# Editing a minibinder against an SH3b domain-containing protein

The target was an SH3b domain-containing protein from Pseudomonadota.

Target sequence: MKRLLTLLLTAGLAGPALAIEYRTVDAATVLYDAPSQKGSKLFVIKRGTPVELVVVLEGWSKVRDADGSLAWIESKYLGKRRTLIVTTARGQIRQNADDSAPVSFEAEKNVSLDFVEVVPGGWVKVRHRDGQSGFVRINQIWGL

Starting binder: MKKNKENLTKEEREEREKLIDKAVEILMKKYEEYDKLYDKAFPIGPDFFVQKWSIEKEIEKLQ

Modelled complex:
């Protein structure tokens, strides 16, 4: 591949407009109906909650939660660490990425788990804040 | 709570803002307390796993 051919590709569409970006709430805070502290205060959101980043303005982000609800949050409360929440009534976090592996621990719906890594075969390695870790099926979590 | 104008007096609007501020304080303290409790073996109650709380519903409890 010659440099001249590579230079002809500079006009492409910037950024993945369809990319899903997740953030985590770093401290409990208020959710608003507008990107302003004068907007209506709708909810208080828990630390550790994963949210989908939908719109970014100066100092404000519009986010979507696991229920599909949209709201505005001050961007300073969003962090780069990744968390996932359990979406089933009882999430089974196993000792290995295998359906026959013993359960390490169970997590109720809405328990937040730290994301460690994706594992082949539809698994995710996770860690709970109490130090327990294991592997959970992708279909039992939200935020990936 | 509605964004549209209501027939609220200045006093009523001020009281509602105080209720909103109190509700936020209560909910923030609840989450701060829950952050100190990591023990999965002891159920704290159904509220421990709630990811967000409606401020409007908390105001209803204060009235």
């Amino acid at each position: 591949m010659k440099r001249l051919l590579t230079l002809l590709l500079t006009a492409g569409l910037a950024g993945p407009a369809l990319a899903i970006e997740y953030r985590t709430v770093d401290a409990a805070t208020v959710l608003y109906d507008a990107p302003s502290q004068k907007g209506s205060k709708l909810f208080v959101i828990k630390r550790g909650t994963p949210v989908e980043l939908v719109v970014v303005l100066e100092g404000w982000s519009k986010v979507r939660d696991a229920d599909g609800s949209l709201a505005w949050i001050e961007s300073k409360y969003l962090g780069k660490r990744r968390t996932l929440i359990v979406t089933t009534a009882r999430g089974q976090i196993r000792q290995n990425a295998d359906d026959s592996a013993p359960v390490s621990f169970e997590a109720e719906k809405n328990v937040s788990l730290d994301f460690v890594e994706v594992v082949p075969g539809g698994w995710v390695k996770v860690r709970h804040r109490d130090g327990q870790s294991g592997f959970v099926r992708i279909n039992q979590i939200w935020g990936l | 709570m509605k964004k549209n104008k209501e027939n609220l007096t200045k006093e009523e609007r001020e009281e509602r803002e105080k209720l909103i501020d109190k509700a936020v304080e209560i909910l923030m303290k609840k989450y701060e307390e829950y952050d100190k409790l990591y023990d999965k073996a002891f159920p704290i109650g159904p509220d421990f796993f709630v990811q967000k709380w409606s401020i409007e519903k908390e105001i209803e409890k204060l009235q």

All structures here were modelled, and all binding outcomes are predictions rather than measurements.

## Step 1: Ile20Leu

Ile20, in the binder's first helix, rested against target Lys41. Compared with the starting baseline, Ile20Leu was predicted to reduce affinity. Leucine only grazed Lys41, suggesting that its different branching fitted less well.

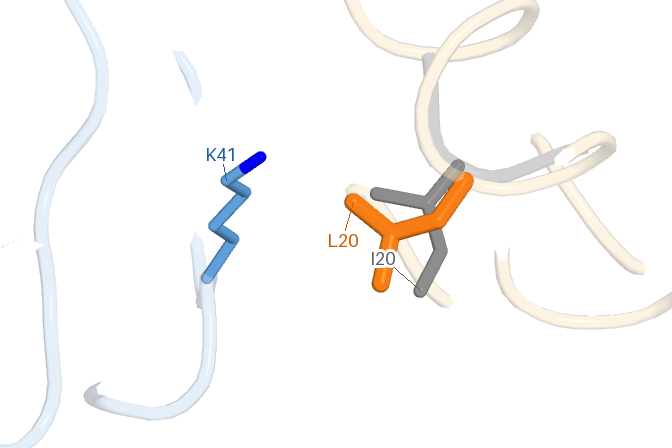
Ile20Leu beside Lys41, with the old side chain gray, the new one orange and target residues blue. In every panel, a dashed line is a polar contact in that particular model; the description keeps to bonds found in a majority of the models.

## Step 2: Ile20Thr, Tyr31Phe, Phe49Lys, Lys52Tyr

Besides Ile20, this changed helical Tyr31 (against target Ala28, Val44, Ile45 and Lys46), loop residue Phe49 (against target Glu108, Asn110 and Val111) and strand residue Lys52 (against target Phe43 and Ile45, bonded to Asp65 and Ser69). Afterward, predicted affinity was lower.

Thr20 and Phe31 kept their partners, but Lys49 made only a backbone hydrogen bond to Asn110, and Tyr52 traded the Asp65 salt bridge for a hydrogen bond. Either change might have contributed.

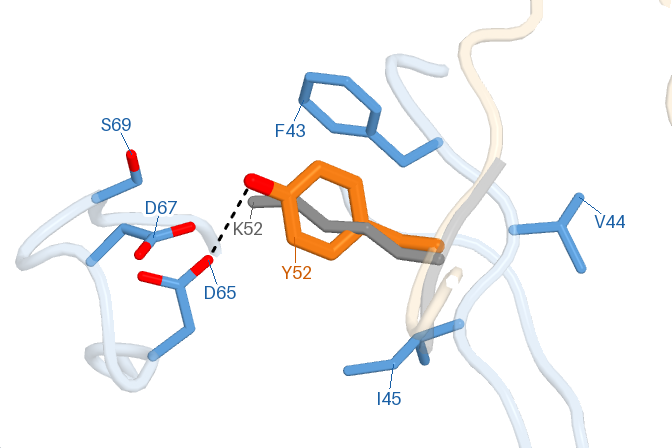
Lys52Tyr with target Phe43, Ile45, Asp65 and Ser69.

## Step 3: Phe48Trp

Loop residue Phe48 hydrogen-bonded to target Lys46 through its backbone. Once Phe48Trp was made, the modelled interaction was about as strong as before. Trp48 had no lasting contact, though new ones elsewhere, including binder Ala41 with target His128, may have compensated.

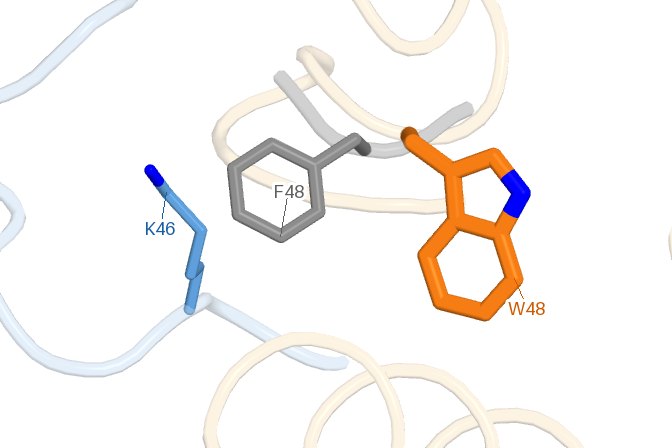
Phe48Trp near target Lys46.

## Step 4: Ile55Val

Ile55, in the second helix, nestled against target Lys41, Leu42, Phe43 and Val44, with a backbone bond to Leu42. The Ile55Val sequence was predicted to bind more loosely. Valine kept that bond but no longer reached Val44, so the missing methyl group probably mattered.

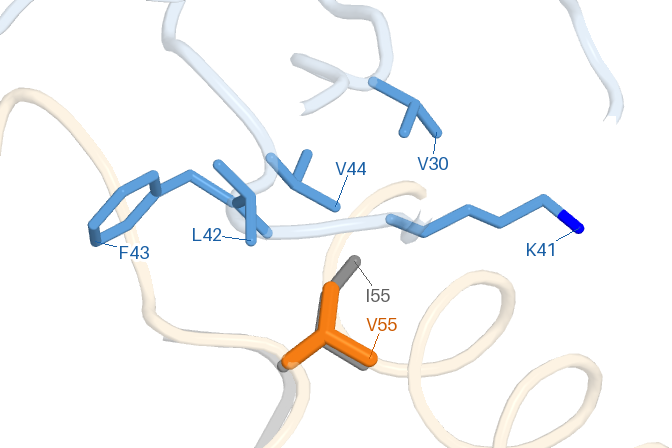
Ile55Val with target Lys41, Leu42, Phe43 and Val44.

## Step 5: Asp21Arg, Leu27Tyr, Tyr31Phe, Ile55Glu

In the first helix, Asp21 formed a salt bridge with target Lys41, while Leu27 shared target Val44 with Tyr31 and Ile55. Predicted binding showed a large loss relative to the baseline, and the binder could not be placed reliably. Plausible causes include arginine facing a lysine and glutamate entering a hydrophobic patch, but neither was isolated.

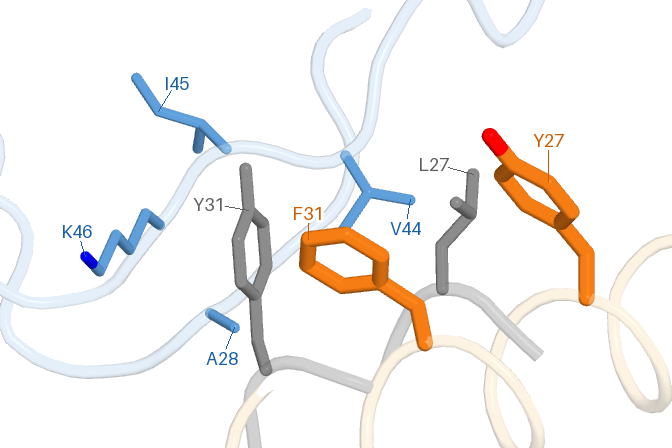
Tyr31Phe and Leu27Tyr laid onto the earlier pose, with target Ala28, Val44, Ile45 and Lys46.

## Step 6: Leu27Phe

This changed only Leu27, which leaned on target Val44. Given Leu27Phe, predicted binding dropped. Phe27 did not hold that contact, and binder Tyr31 lost target Ile45. An aromatic ring may be too bulky here.

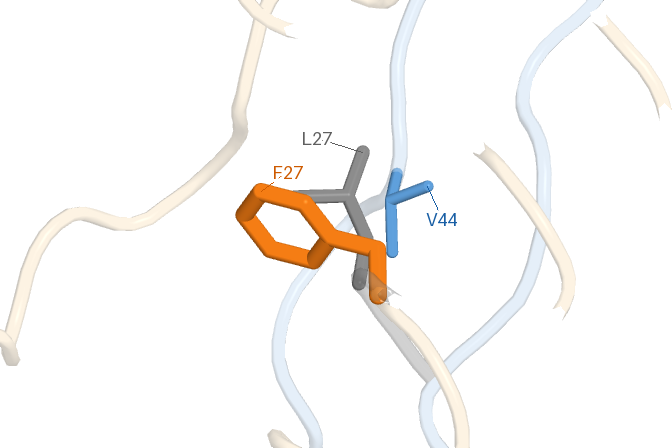
Leu27Phe near target Val44.

## Step 7: Ile20Arg, Tyr38His, Gln51Arg, Ile55Ala

Ile20 and Ile55 both met target Lys41, and helical Tyr38 lay against target Arg129. Loop residue Gln51 hydrogen-bonded to target Lys46, Thr49 and Asn110. Together, the edits were predicted to reduce affinity sharply, leaving no trustworthy pose. Adding positive charge near lysines while shrinking Ile55 could explain this, though the blame cannot be divided.

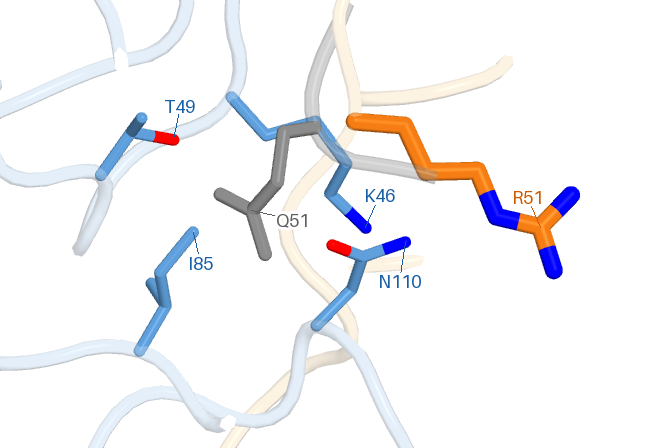
Gln51Arg with target Lys46, Thr49, Ile85 and Asn110.

## Step 8: Phe48Leu

Phe48 reached target Lys46 through its backbone alone. After Phe48Leu, predicted affinity was about the same. Leucine kept the bond, and the similar result with tryptophan suggests that this side chain mattered little.

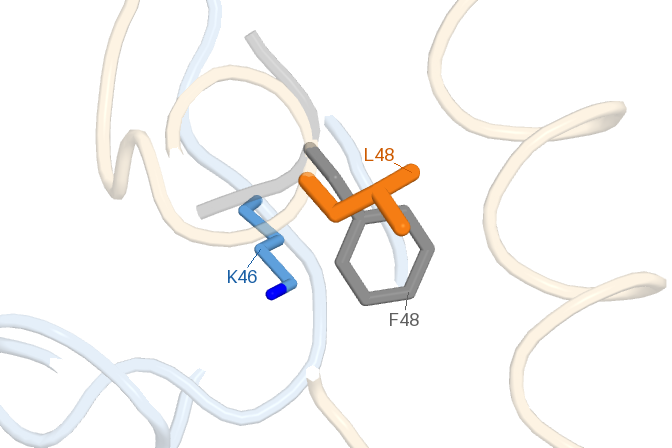
Phe48Leu near target Lys46.

## Step 9: Met28Glu

Met28, in the first helix, covered target Ala28, Thr29 and Val44. Once it became glutamate, the modelled interaction was undermined. Glu28 merely skimmed those residues, probably because a carboxylate prefers water to this largely nonpolar surface.

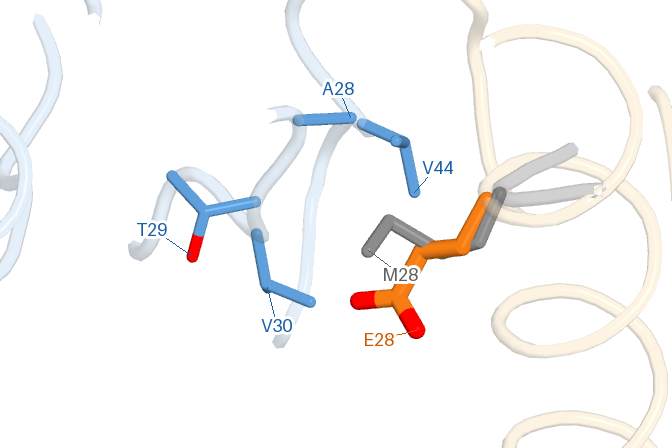
Met28Glu with target Ala28, Thr29, Val30 and Val44.

## Step 10: Asp35Gln, Phe48Met, Phe49Tyr, Gln51Met

Helical Asp35 formed salt bridges with target Arg47 and Arg129, while the three loop residues together engaged target Lys46, Thr49 and the Glu108 to Val111 stretch. This sequence was predicted to bind about as tightly as the baseline.

Gln35 lost the bridges, Met48 disengaged and Tyr49 made only a backbone bond. Met51, however, kept its Lys46 backbone pairing and spread onto target Asp65, Ala66, Asp67 and Ile85, perhaps offsetting the losses.

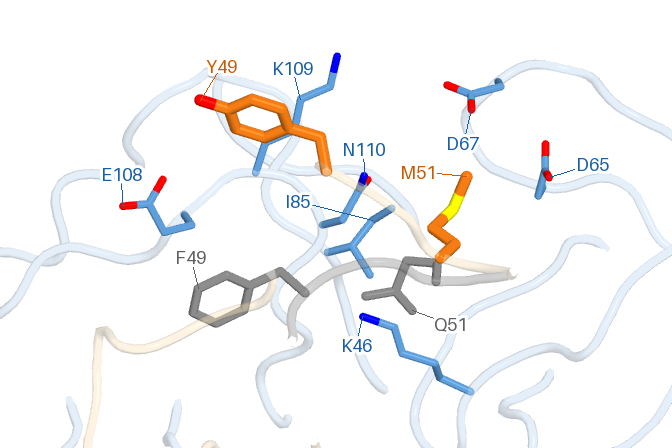
Gln51Met and Phe49Tyr with target Lys46, Asp65, Ile85 and Asn110.

## Step 11: Trp53Tyr

Trp53, in the binder's strand, paired backbone to backbone with target Val44. In predicted binding, Trp53Tyr gave a gain and became the baseline. Tyrosine kept the same pairing, while binder Phe48 lost target Lys46 and Phe49 lost Glu108, so the contacts do not explain the gain.

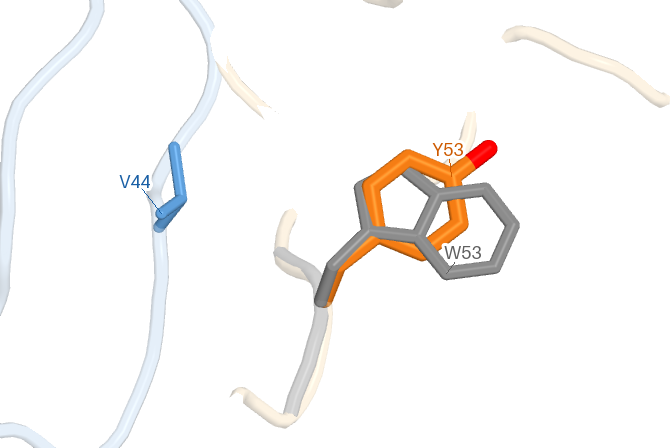
Trp53Tyr beside target Val44.

## Step 12: Val50Lys

Loop residue Val50 brushed target Lys46. With Val50Lys, predicted binding dropped. The new lysine also only brushed Lys46, and the contacts lost in the previous step returned. Repulsion between the lysines is one possible explanation.

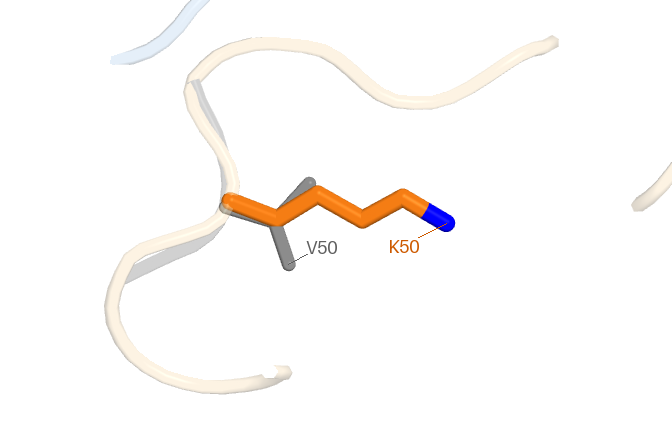
Val50Lys, with no target residue close enough to draw.

## Step 13: Gln51His

Gln51 paired with the backbone of target Lys46 and hydrogen-bonded to Thr49 and Asn110. Gln51His was predicted to enhance affinity and was carried forward.

Histidine kept the pairing and still lay against Thr49, but now hydrogen-bonded to target Asp65. A ring that can both pack and donate to a carboxylate seems well suited here. Binder Lys52 also settled against Asp65, and Tyr34 against target Lys46.

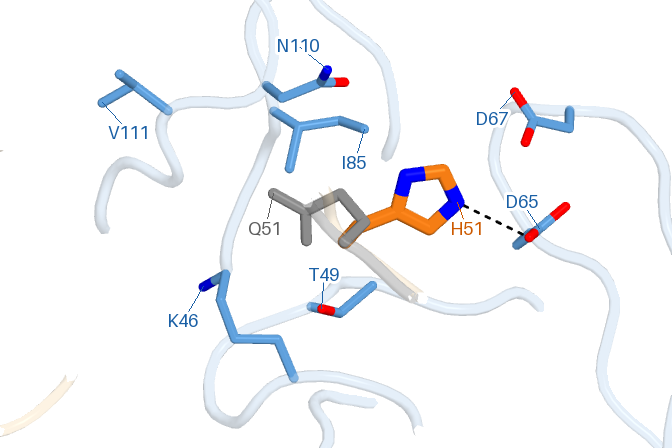
Gln51His with target Lys46, Thr49, Asp65 and Asn110.

## Step 14: Asp21Phe, Asp35Thr, Tyr38Phe, Glu56Asp

Asp21 and Asp35 formed salt bridges with target Lys41 and Arg47, respectively. Tyr38 grazed target Arg129, and Glu56, in the second helix, grazed Leu42. After these edits, predicted affinity was much lower.

Phe38 found target Val111 and Asp56 changed little, but both bridges vanished. Their combined loss may have hurt, although step 10 had tolerated replacing Asp35.

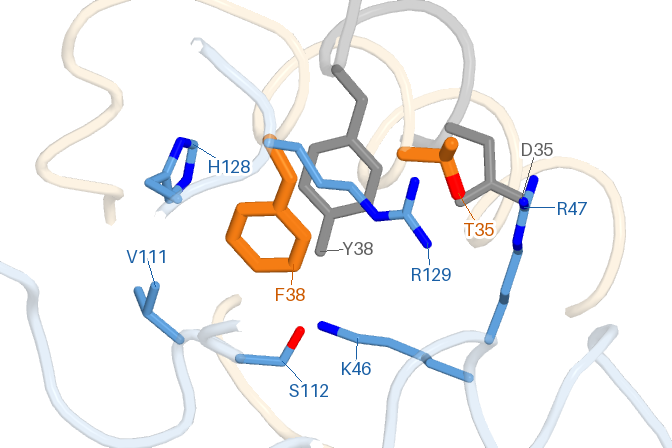
Tyr38Phe and Asp35Thr with target Arg47, Val111 and Arg129.

## Step 15: Pro43Ser

In the baseline, the binder's loop residue Pro43 sat against target His128. Once Pro43Ser was made, the modelled interaction weakened. Serine left His128 and only skimmed target Glu108. Proline probably supplied both a packing surface and loop stiffness.

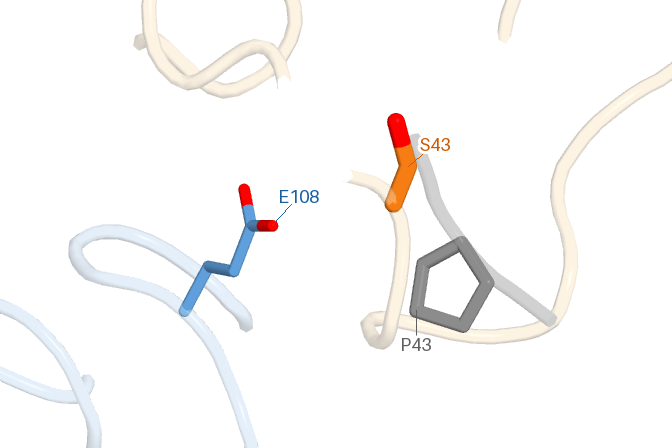
Pro43Ser near target Glu108, with the old binder laid onto the new pose.

## Step 16: Asp21Glu, Met28Ile, Ala41Pro, Phe42Gln

Asp21 paired with target Lys41, and Met28 covered target Ala28 and Val44. In the binder's loop, Ala41 and Phe42 lightly touched target Asp130, with Phe42 also near Glu106. This sequence was predicted to bind more tightly, and all four edits entered the baseline.

Ile28 retained only Val44, and the other three made no persistent contact, so the contacts do not account for the improvement. Proline may have stiffened the loop, but no edit can be credited individually.

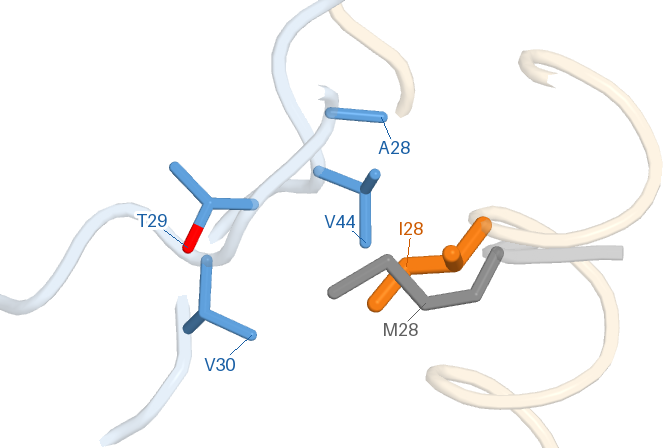
Met28Ile with target Ala28, Thr29, Val30 and Val44.

## Step 17: Ile28Met, Phe49His, Val50Arg, His51Gln

Ile28 touched target Val44. In the loop, Phe49 engaged target Glu108 and Asn110, Val50 grazed Lys46 and Asn110, and His51 bonded to Lys46 and Asp65. The predicted result was a large loss against the baseline.

The binder shifted, the edited loop residues let go, and Lys52 lost target Phe43 and Ile45. Since Met28 and Gln51 had both been accommodated earlier, suspicion falls on His49, Arg50 or the combination.

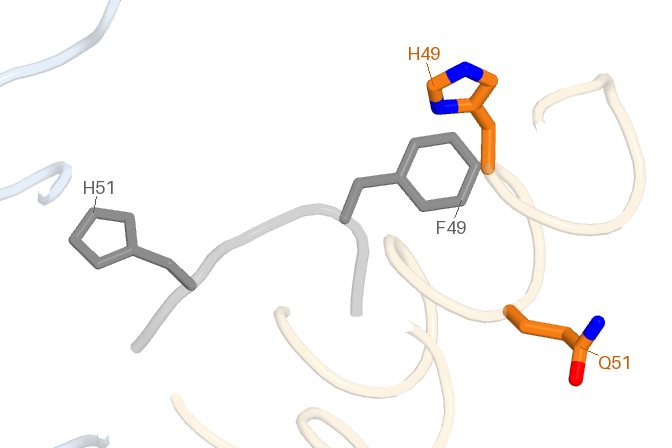
His51Gln and Phe49His, with the old binder laid onto the new pose and no target residue close enough to draw.

## Step 18: Asp39Gly

Asp39, late in the first helix, had slight contact with target Arg129. Given Asp39Gly, predicted binding stayed roughly level, and the baseline stood. Glycine just grazed target His128, suggesting a peripheral position.

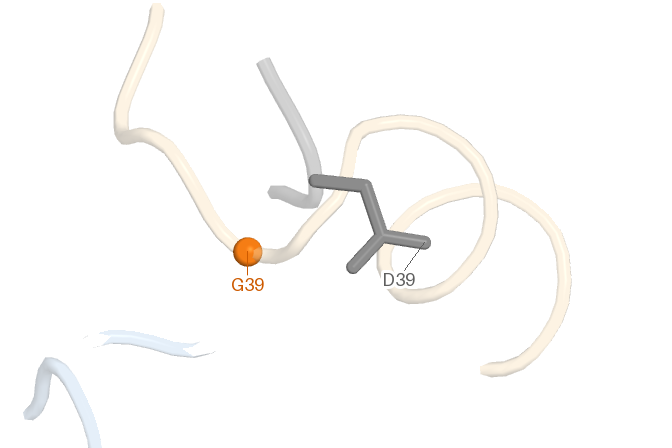
Asp39Gly, with the old binder laid onto the new pose and no target residue close enough to draw.

## Step 19: Ile44Gly

The binder's loop residue Ile44 had no regular target partner. Ile44Gly was predicted to roughly preserve affinity and was not kept. Glycine's backbone bonded to target Glu108 and binder Glu17 paired with target Lys41, but Tyr31 lost target Ile45, so the changes may have cancelled.

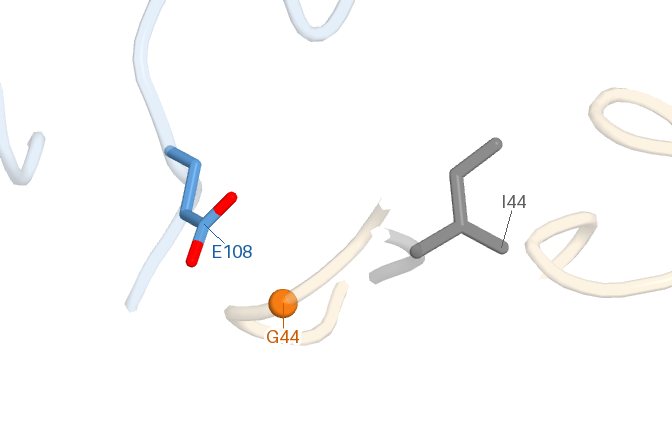
Ile44Gly near target Glu108, with the old binder laid onto the new pose.

## The final design and what the target wants

The best design came from step 16 and carried Asp21Glu, Met28Ile, Ala41Pro, Phe42Gln, Gln51His and Trp53Tyr. It was predicted to bind far better than the start, with a confidently modelled interface.

Final binder: MKKNKENLTKEEREEREKLIEKAVEILIKKYEEYDKLYDKPQPIGPDFFVHKYSIEKEIEKLQ

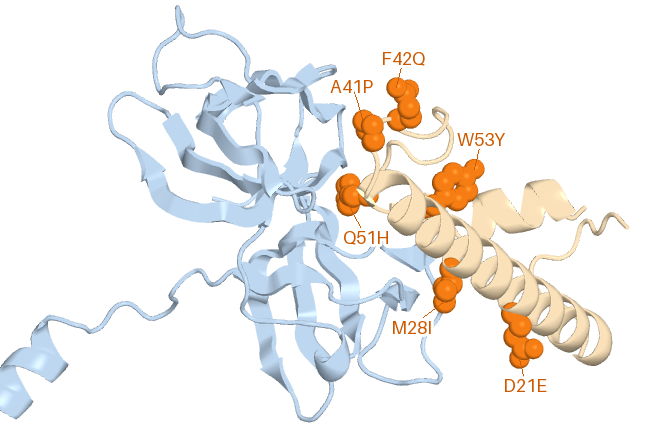
The final complex, with the target pale blue, the binder pale orange and side chains differing from the start as orange spheres.

The predictions favored a binder that pairs its backbone, at positions 51, 53 and 55, with target Lys46, Val44 and Leu42. Around that strand they favored well-fitted aliphatic side chains: isoleucine at 20 against target Lys41, and Leu27, Ile28 and Ile55 converging on target Val44 alongside Tyr31. Tyrosine was preferred to tryptophan at 53, and histidine to glutamine at 51, where it joined Lys52 in engaging target Asp65. Proline was preferred to serine at 43.

The final model also kept Phe49 against target Glu108 and Asp35 between target Arg47 and Arg129, though neither was tested alone. Positions 39, 44 and 48 looked tolerant. The predictions disfavored leucine at 20, an aromatic ring at 27, an acid at 28, positive charge at 50 and a smaller side chain at 55.